Nanobody edits against lactoylglutathione lyase

Target, lactoylglutathione lyase from the Terrabacteria group: MFTNIATVAIYVDRQEEAQEFWTKKVGFKTIREDQMNPHQFWIEVAPSLESKTRLLIYSREMMLEDNPDAICHPSIVFDCEQIDGLRQKLKDNGVSVGPVQNMHYGKFFELQDNEGNSYLVREQK

Starting nanobody, with both chains numbered sequentially: QVQLVESGGGLVQAGGTLKLSCAASGSTSGIYIMAWYRQAPGKQRELVASITNKDKAEYADSVKGRFTISKDNAENTLYLRMNSLKPEDTAVYYCKAFQVISFTLDTYWGQGTQVTVSS

This is the structural model for those sequences.
Amino acid sequence: MFTNIATVAIYVDRQEEAQEFWTKKVGFKTIREDQMNPHQFWIEVAPSLESKTRLLIYSREMMLEDNPDAICHPSIVFDCEQIDGLRQKLKDNGVSVGPVQNMHYGKFFELQDNEGNSYLVREQK
Amino acid sequence: QVQLVESGGGLVQAGGTLKLSCAASGSTSGIYIMAWYRQAPGKQRELVASITNKDKAEYADSVKGRFTISKDNAENTLYLRMNSLKPEDTAVYYCKAFQVISFTLDTYWGQGTQVTVSS
Repeated sequence: MFTNIATVAIYVDRQEEAQEFWTKKVGFKTIREDQMNPHQFWIEVAPSLESKTRLLIYSREMMLEDNPDAICHPSIVFDCEQIDGLRQKLKDNGVSVGPVQNMHYGKFFELQDNEGNSYLVREQK
Repeated sequence: QVQLVESGGGLVQAGGTLKLSCAASGSTSGIYIMAWYRQAPGKQRELVASITNKDKAEYADSVKGRFTISKDNAENTLYLRMNSLKPEDTAVYYCKAFQVISFTLDTYWGQGTQVTVSS
């Protein structure tokens, strides 16, 4: 019986810069960080320490060596509370954010990470 | 479920050579990086050398040109050939494995093997 989505991987060129983006600019917490060699890390981040799903900031170089056909950017939708306030906080921190769109199923906006990958954020009721 | 057992340590004169071995057993598939660390008396454990499953090696500056890391995939064994040994290389040497399976990292340490370099 399935219980949880454990991990969603994003593939990045600069893992430490991506970690800084997700933690310092977006407000996620580092859940795990292990340096495996001078240039490659194992980095997991999440909105809180209690989050069950981890965003794995995976080295693109590592996946290119292992299984390059697996490299793709996943379609991720984050839930949030108080979406207008969150968007403004992200914008003030220098995060690239789109306008809040108000649809019949709720409000959402797009954000981009430091390497230009896109994500959706929606307001949880 | 990976066990690492180091061997090959001992007493050697300065300028000498040793070859350390680290035998990996158990569920060894998915080991991405193996590494040698060392800990001298009163010091922090430090990385000596690492090697990826594609044979890309990295070395600490203090051992470059003197030490060579390698592995035998058929025997699941990691090696460290240490040439031109100095008294400051005296330490307990530890094997470490980084195993990546299904986007999950597990790490494992061996118990260590003593290397003593006398002048």

All structures and binding effects here are computed predictions, not measurements.

Step 1. The starting binder receives I33W, E58V and F103I. Its I33 (CDR1) rests on target M36 and N37, E58 (CDR2) on target P38, and F103 (CDR3) on target A9, L56, Y58 and M63. Following these edits, the binder is predicted to bind far more weakly. The model cannot place it reliably, so no contact identifies the cause. The starting design remains the template.

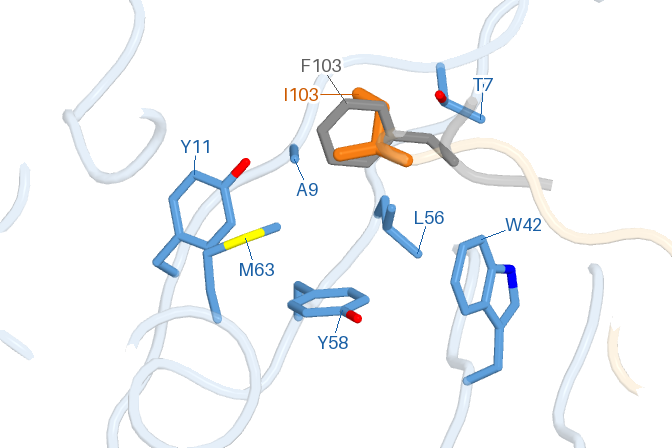
F103I with target A9, L56, Y58 and M63, showing the old side chain in gray, the new in orange and target residues in blue. Here and below, any dashes link polar atoms that lie close in one sampled model; the text follows the consensus of the predictions, so the two can differ.

Step 2. The edits are Y32K, V100I and F103L. Binder Y32 hydrogen-bonds to target Q40 and touches M62, V100 lies against target W42 and M62, and F103 sits as before. Within the binder, these changes increase predicted affinity. K32 forms a salt bridge with target D66, I100 keeps W42, and L103 keeps L56 and Y58. The new charge pair may outweigh the reduced packing, though no edit is isolated. All three enter the template.

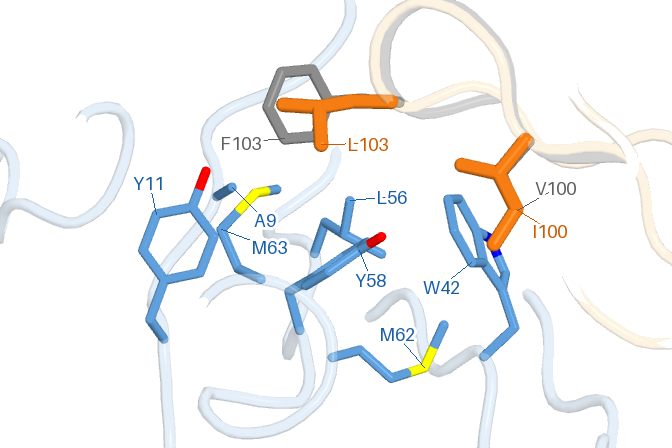
F103L and V100I with target W42, L56, Y58 and M62.

Step 3. Next come K32R, S50L and K56H. Binder K32 pairs with target D66, S50 (CDR2) grazes the target's M36–P38 stretch, and K56 pairs with target E61 and E65. Annotation for these edits: predicted to be strongly affinity-reducing. R32 reaches both E65 and D66 and L50 meets N37, but H56 has no stable partner, and binder L47 loses target N37 and P38. Mostly uncharged histidine probably cannot replace lysine beside this acidic helix. The template stays.

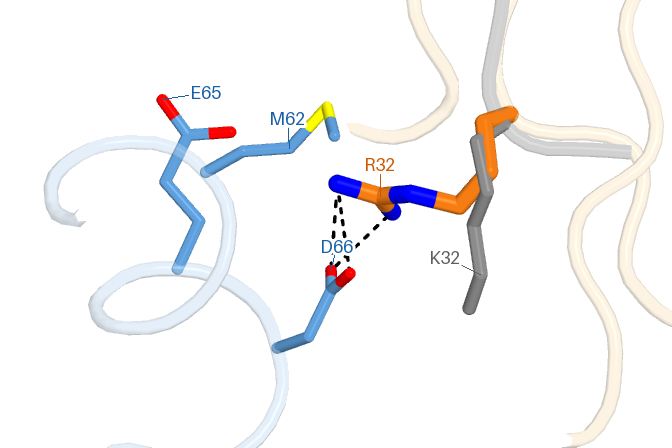
K32R with target M62, E65 and D66.

Step 4. T104S removes a methyl group from a CDR3 residue that only brushes target W42. In the model, the T104S variant looks like neither a better nor a worse binder than the template. Serine brushes W42 too, so the methyl seems to contribute little. T104 is retained.

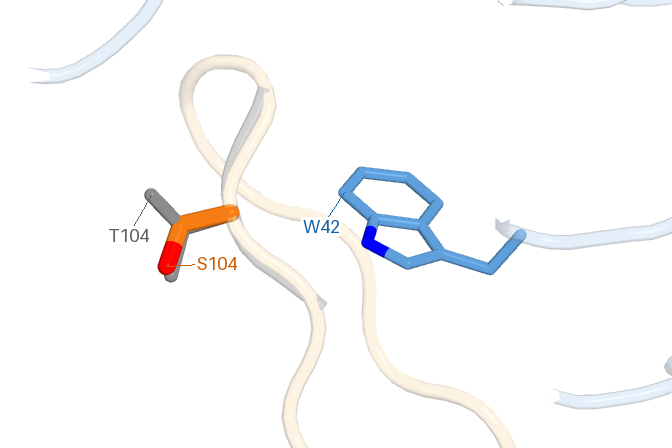
T104S with target W42.

Step 5. This step combines I33M, K96R and L103W. Binder I33 touches target M36, K96 (CDR3) has no lasting contact, and L103 rests on target L56 and Y58. Following these edits, weaker binding is predicted. Yet M33 adds target N37, R96 pairs with D34, and W103 adds M63, A70 and a hydrogen bond to Y11. Binder L105 loses target D34, but the contacts do not readily explain the decline. None is kept.

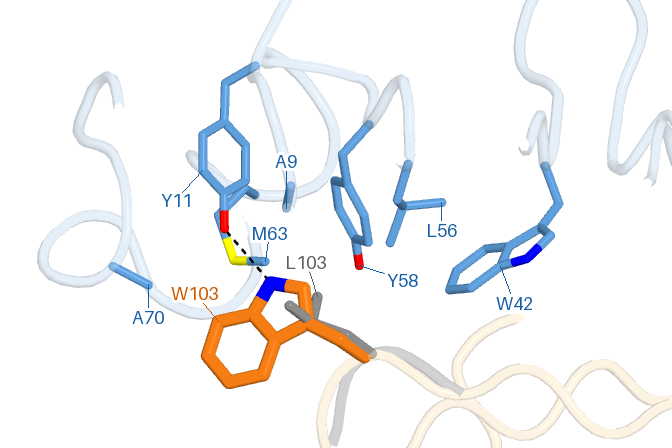
L103W with target Y11, L56, Y58, M63 and A70.

Step 6. The template receives K56S, L103F and T104L. Its K56 bridges target E61 and E65, L103 contacts target L56 and Y58, and T104 skims target W42. These changes decrease the binder's computed affinity. F103 regains target A9 and M63, L104 remains peripheral, and S56 loses both salt bridges. As in step 3, removing the positive charge at 56 is a plausible cause. The template is unchanged.

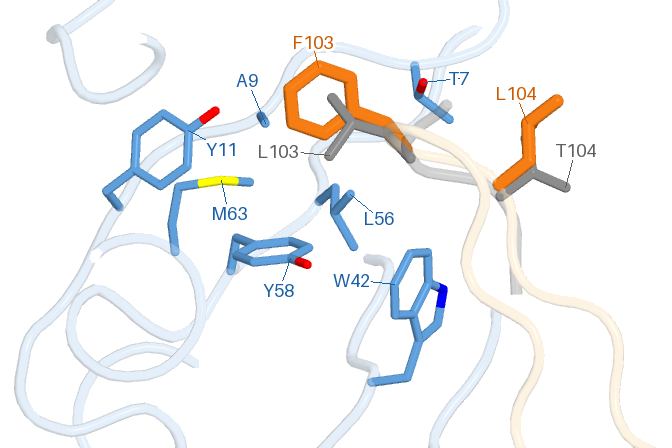
L103F and T104L with target A9, W42, L56, Y58 and M63.

Step 7. The edits are S50P, I100F and L105I. Binder S50 lightly touches target M36–P38, and I100 contacts target W42. Binder L105 lies against target R32, D34 and W42, with a backbone hydrogen bond to R32. Annotation for this set: affinity-reducing in the model. P50 packs against N37 and P38, and F100 adds M36 and M62. I105 keeps the hydrogen bond but packs only against W42. Branching near the backbone may fit poorly there, though the proline or phenylalanine could be responsible. All are dropped.

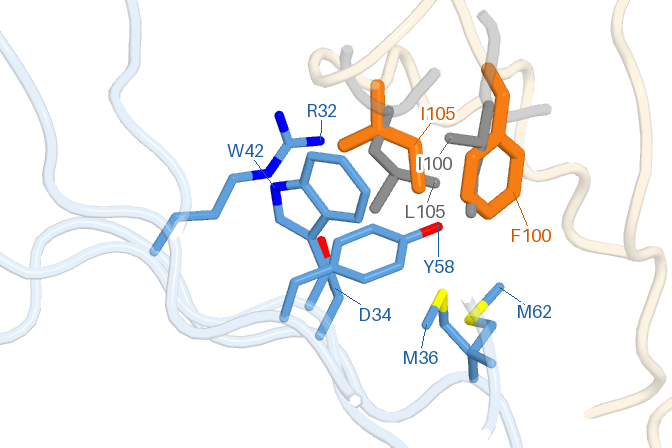
L105I and I100F with target R32, D34, M36, W42 and M62.

Step 8. K32R, I33L and I100F alter binder residues that contact target D66, M36 and W42, respectively. This variant looks like a worse binder than the template in the prediction. All three contacts survive, and F100 adds target M62, so they offer no clear explanation. F100 appears in both this decline and that of step 7, hinting that a ring fits less well than isoleucine. The template stands.

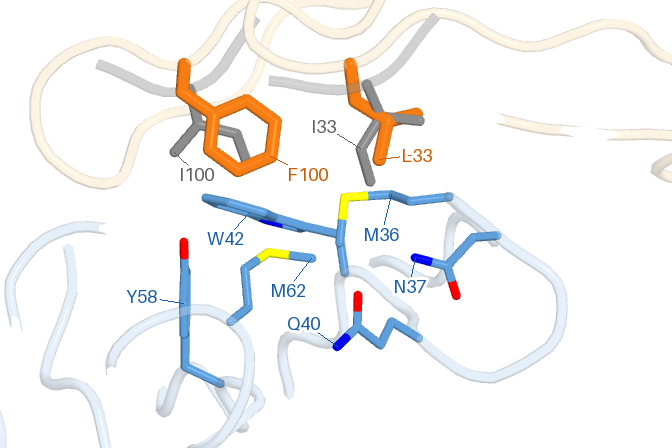
I100F and I33L with target M36, W42 and M62.

Step 9. This step makes E58Y, L105D and T107S. Binder E58 touches target P38 and H39, L105 covers target R32, D34 and W42, and T107 (CDR3) just reaches R32. Following these edits, predicted binding is far weaker. No dependable bound arrangement emerges. An aspartate near target D34 could be repelled, but that is conjecture. The edits are discarded.

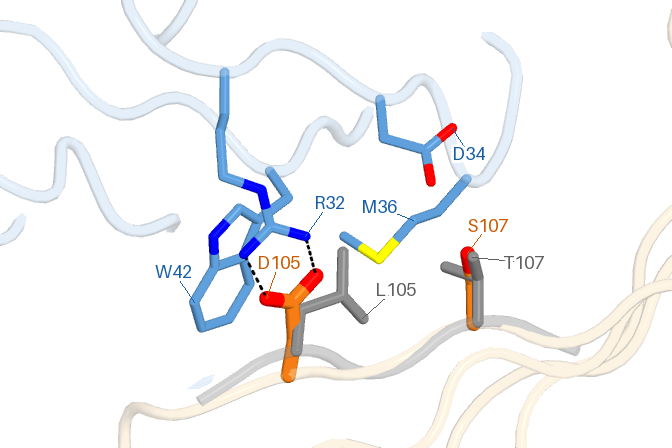
L105D and T107S with target R32, D34 and W42.

Step 10. L105E alone replaces the binder leucine lying against target R32, D34 and W42. The change sharply decreases predicted affinity. E105 keeps the backbone hydrogen bond and the W42 contact and even forms a salt bridge with R32, but it brings negative charge close to D34. Repulsion and the cost of partly burying a carboxylate likely outweigh the new pair. L105 stays.

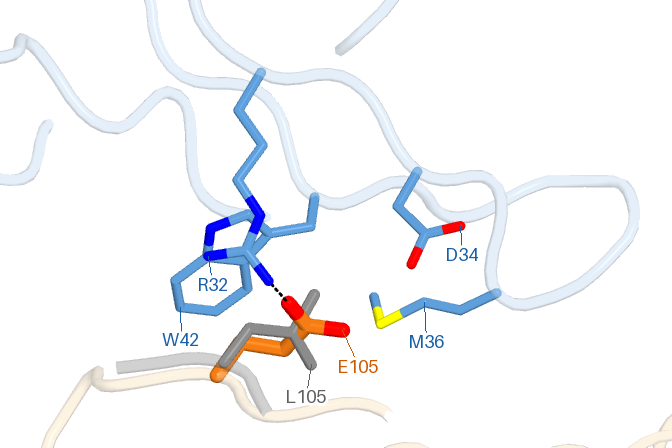
L105E with target R32, D34 and W42.

Step 11. The edits are K32R, S50F and T104W. Binder K32 pairs with target D66, while S50 and T104 make only glancing contact with target M36–P38 and W42. Annotation for these edits: predicted to be roughly affinity-neutral. R32 preserves the salt bridge, and W104 stays peripheral. F50 packs against target N37 and P38, while binder L47 loses N37 and E58 loses P38, so contacts may simply be exchanged. This tolerance further implicates K56H in step 3. The template is retained.

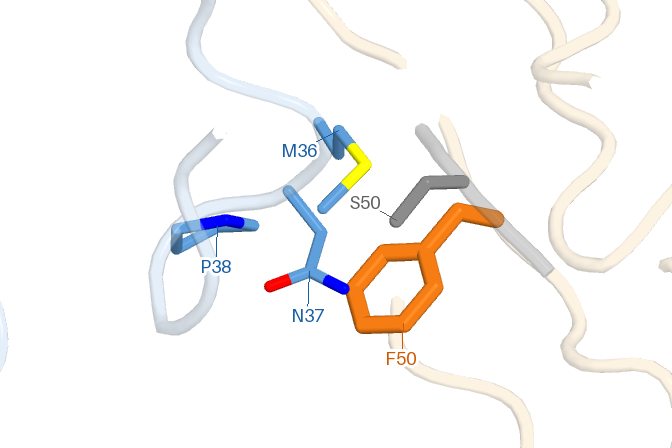
S50F with target M36, N37 and P38.

Step 12. L105G removes the binder side chain that covers target R32, D34 and W42. The L105G variant looks like a worse binder in the model. The backbone bond to R32 persists, and binder K96, F98 and T107 pick up contacts, but these apparently cannot replace leucine's packing. The decline is smaller than with glutamate, suggesting that an acid here costs more than a gap. The edit is dropped.

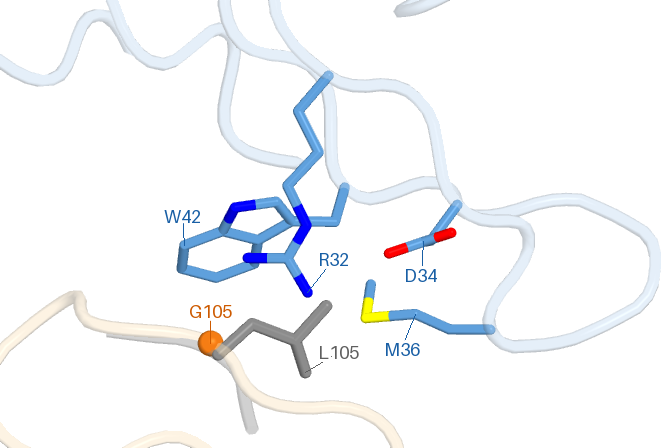
L105G with target R32, D34, M36 and W42.

Step 13. T52S shortens a CDR2 residue with no persistent target contact. Following T52S, the binder is predicted to bind more strongly. S52 has no stable contact either, while binder E58 gains target N37 and L105 loses target D34. These shifts also occur in weaker variants and do not explain the gain, which may come from how the loop settles. T52S joins the template.

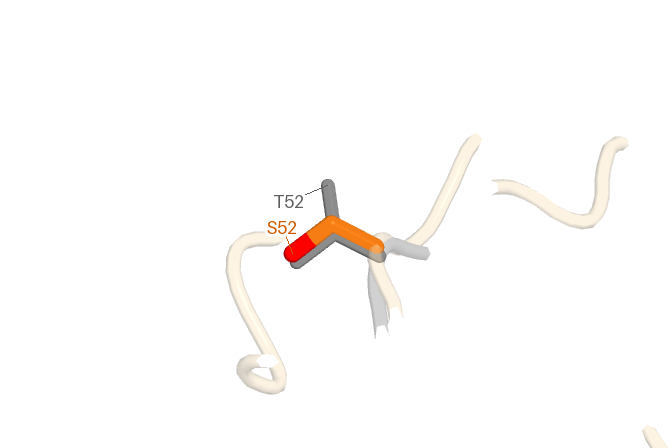
T52S, with no target residue near enough to be drawn.

Step 14. The edits are G30N, E58D and S102G. Binder E58 touches target N37 and P38, while G30 (CDR1) and S102 (CDR3) have no regular partners. Together, these changes increase computed affinity. D58 keeps only P38, and N30 and G102 remain unengaged. Binder K54 gains a hydrogen bond to the backbone of target E65, and L103 reaches target A9. Glycine may let CDR3 seat better, but the edits are not tested separately. All three are carried forward.

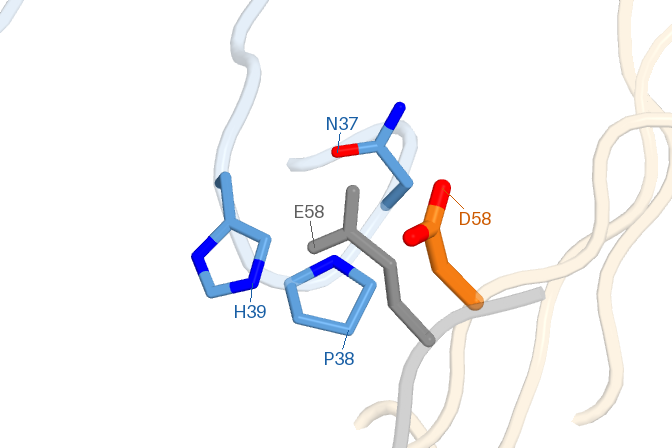
E58D with target N37, P38 and H39.

Step 15. The template receives I33V, F98Q and L105D. Its I33 touches target M36, F98 (CDR3) lies along target D34, Q35 and M36, and L105 contacts target R32 and W42. Annotation for this combination: strongly affinity-reducing, as predicted by the model. V33 keeps M36, Q98 retains only M36, and D105 pairs with R32 but loses its backbone bond and sits near D34. This echoes step 10, and lost aromatic packing may add to the cost. The template stays.

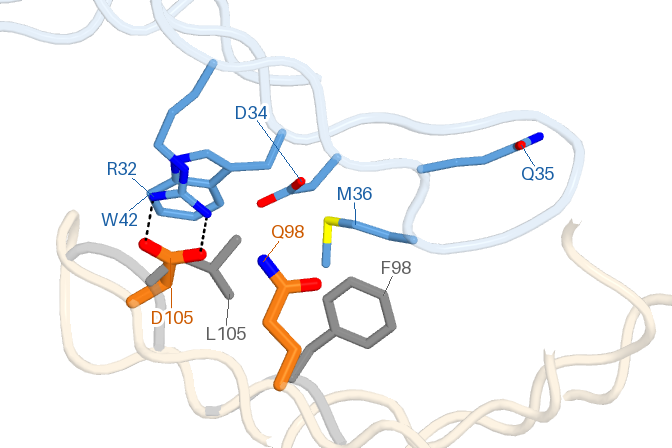
L105D and F98Q with target R32, D34, Q35, M36 and W42.

The best design is the template from step 14, carrying G30N, Y32K, T52S, E58D, V100I, S102G and F103L. It is predicted to bind far better than the start, with a confidently modelled interface.

Final sequence: QVQLVESGGGLVQAGGTLKLSCAASGSTSNIKIMAWYRQAPGKQRELVASISNKDKADYADSVKGRFTISKDNAENTLYLRMNSLKPEDTAVYYCKAFQIIGLTLDTYWGQGTQVTVSS

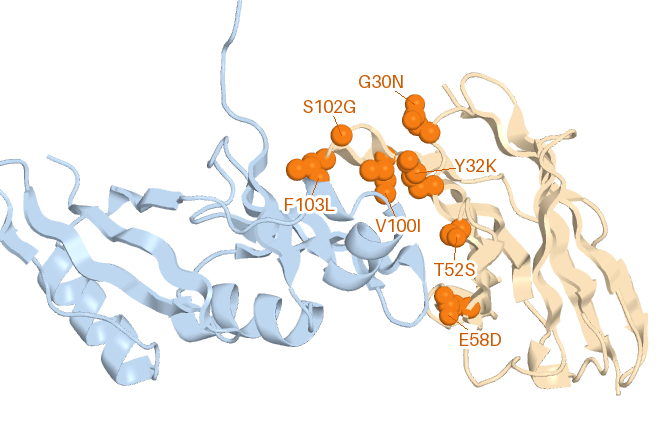
The final complex, with the target pale blue, the binder pale orange and side chains that differ from the start as orange spheres.

The predictions favor nonpolar CDR3 side chains against the target's strands. Binder L105 covers target R32 and W42 and hydrogen-bonds to R32 through its backbone. Binder I100 meets W42, F98 follows D34–M36, and L103 rests on T7, A9, L56 and Y58. The preference for leucine is best supported at 105, where single edits test it.

They also favor positive charge facing the target's acids: binder K32 at D66, K56 at E61 and E65, and K96 at D34, with K54 bonding to the E65 backbone. The target's Q35–P38 stretch is held by binder I33, S50 and D58 and by framework L47 and Y37, the last through a hydrogen bond to the Q35 backbone. Small residues at binder 52 and 102 accompany predicted gains, while 104 appears permissive.

The predictions argue most clearly against an acid at binder 105. Losing the charge at 56, or placing aromatics at 100 or 103, also accompanies weaker predicted binding, though only in combined edits. Extra contacts alone are a poor guide to improvement against this target.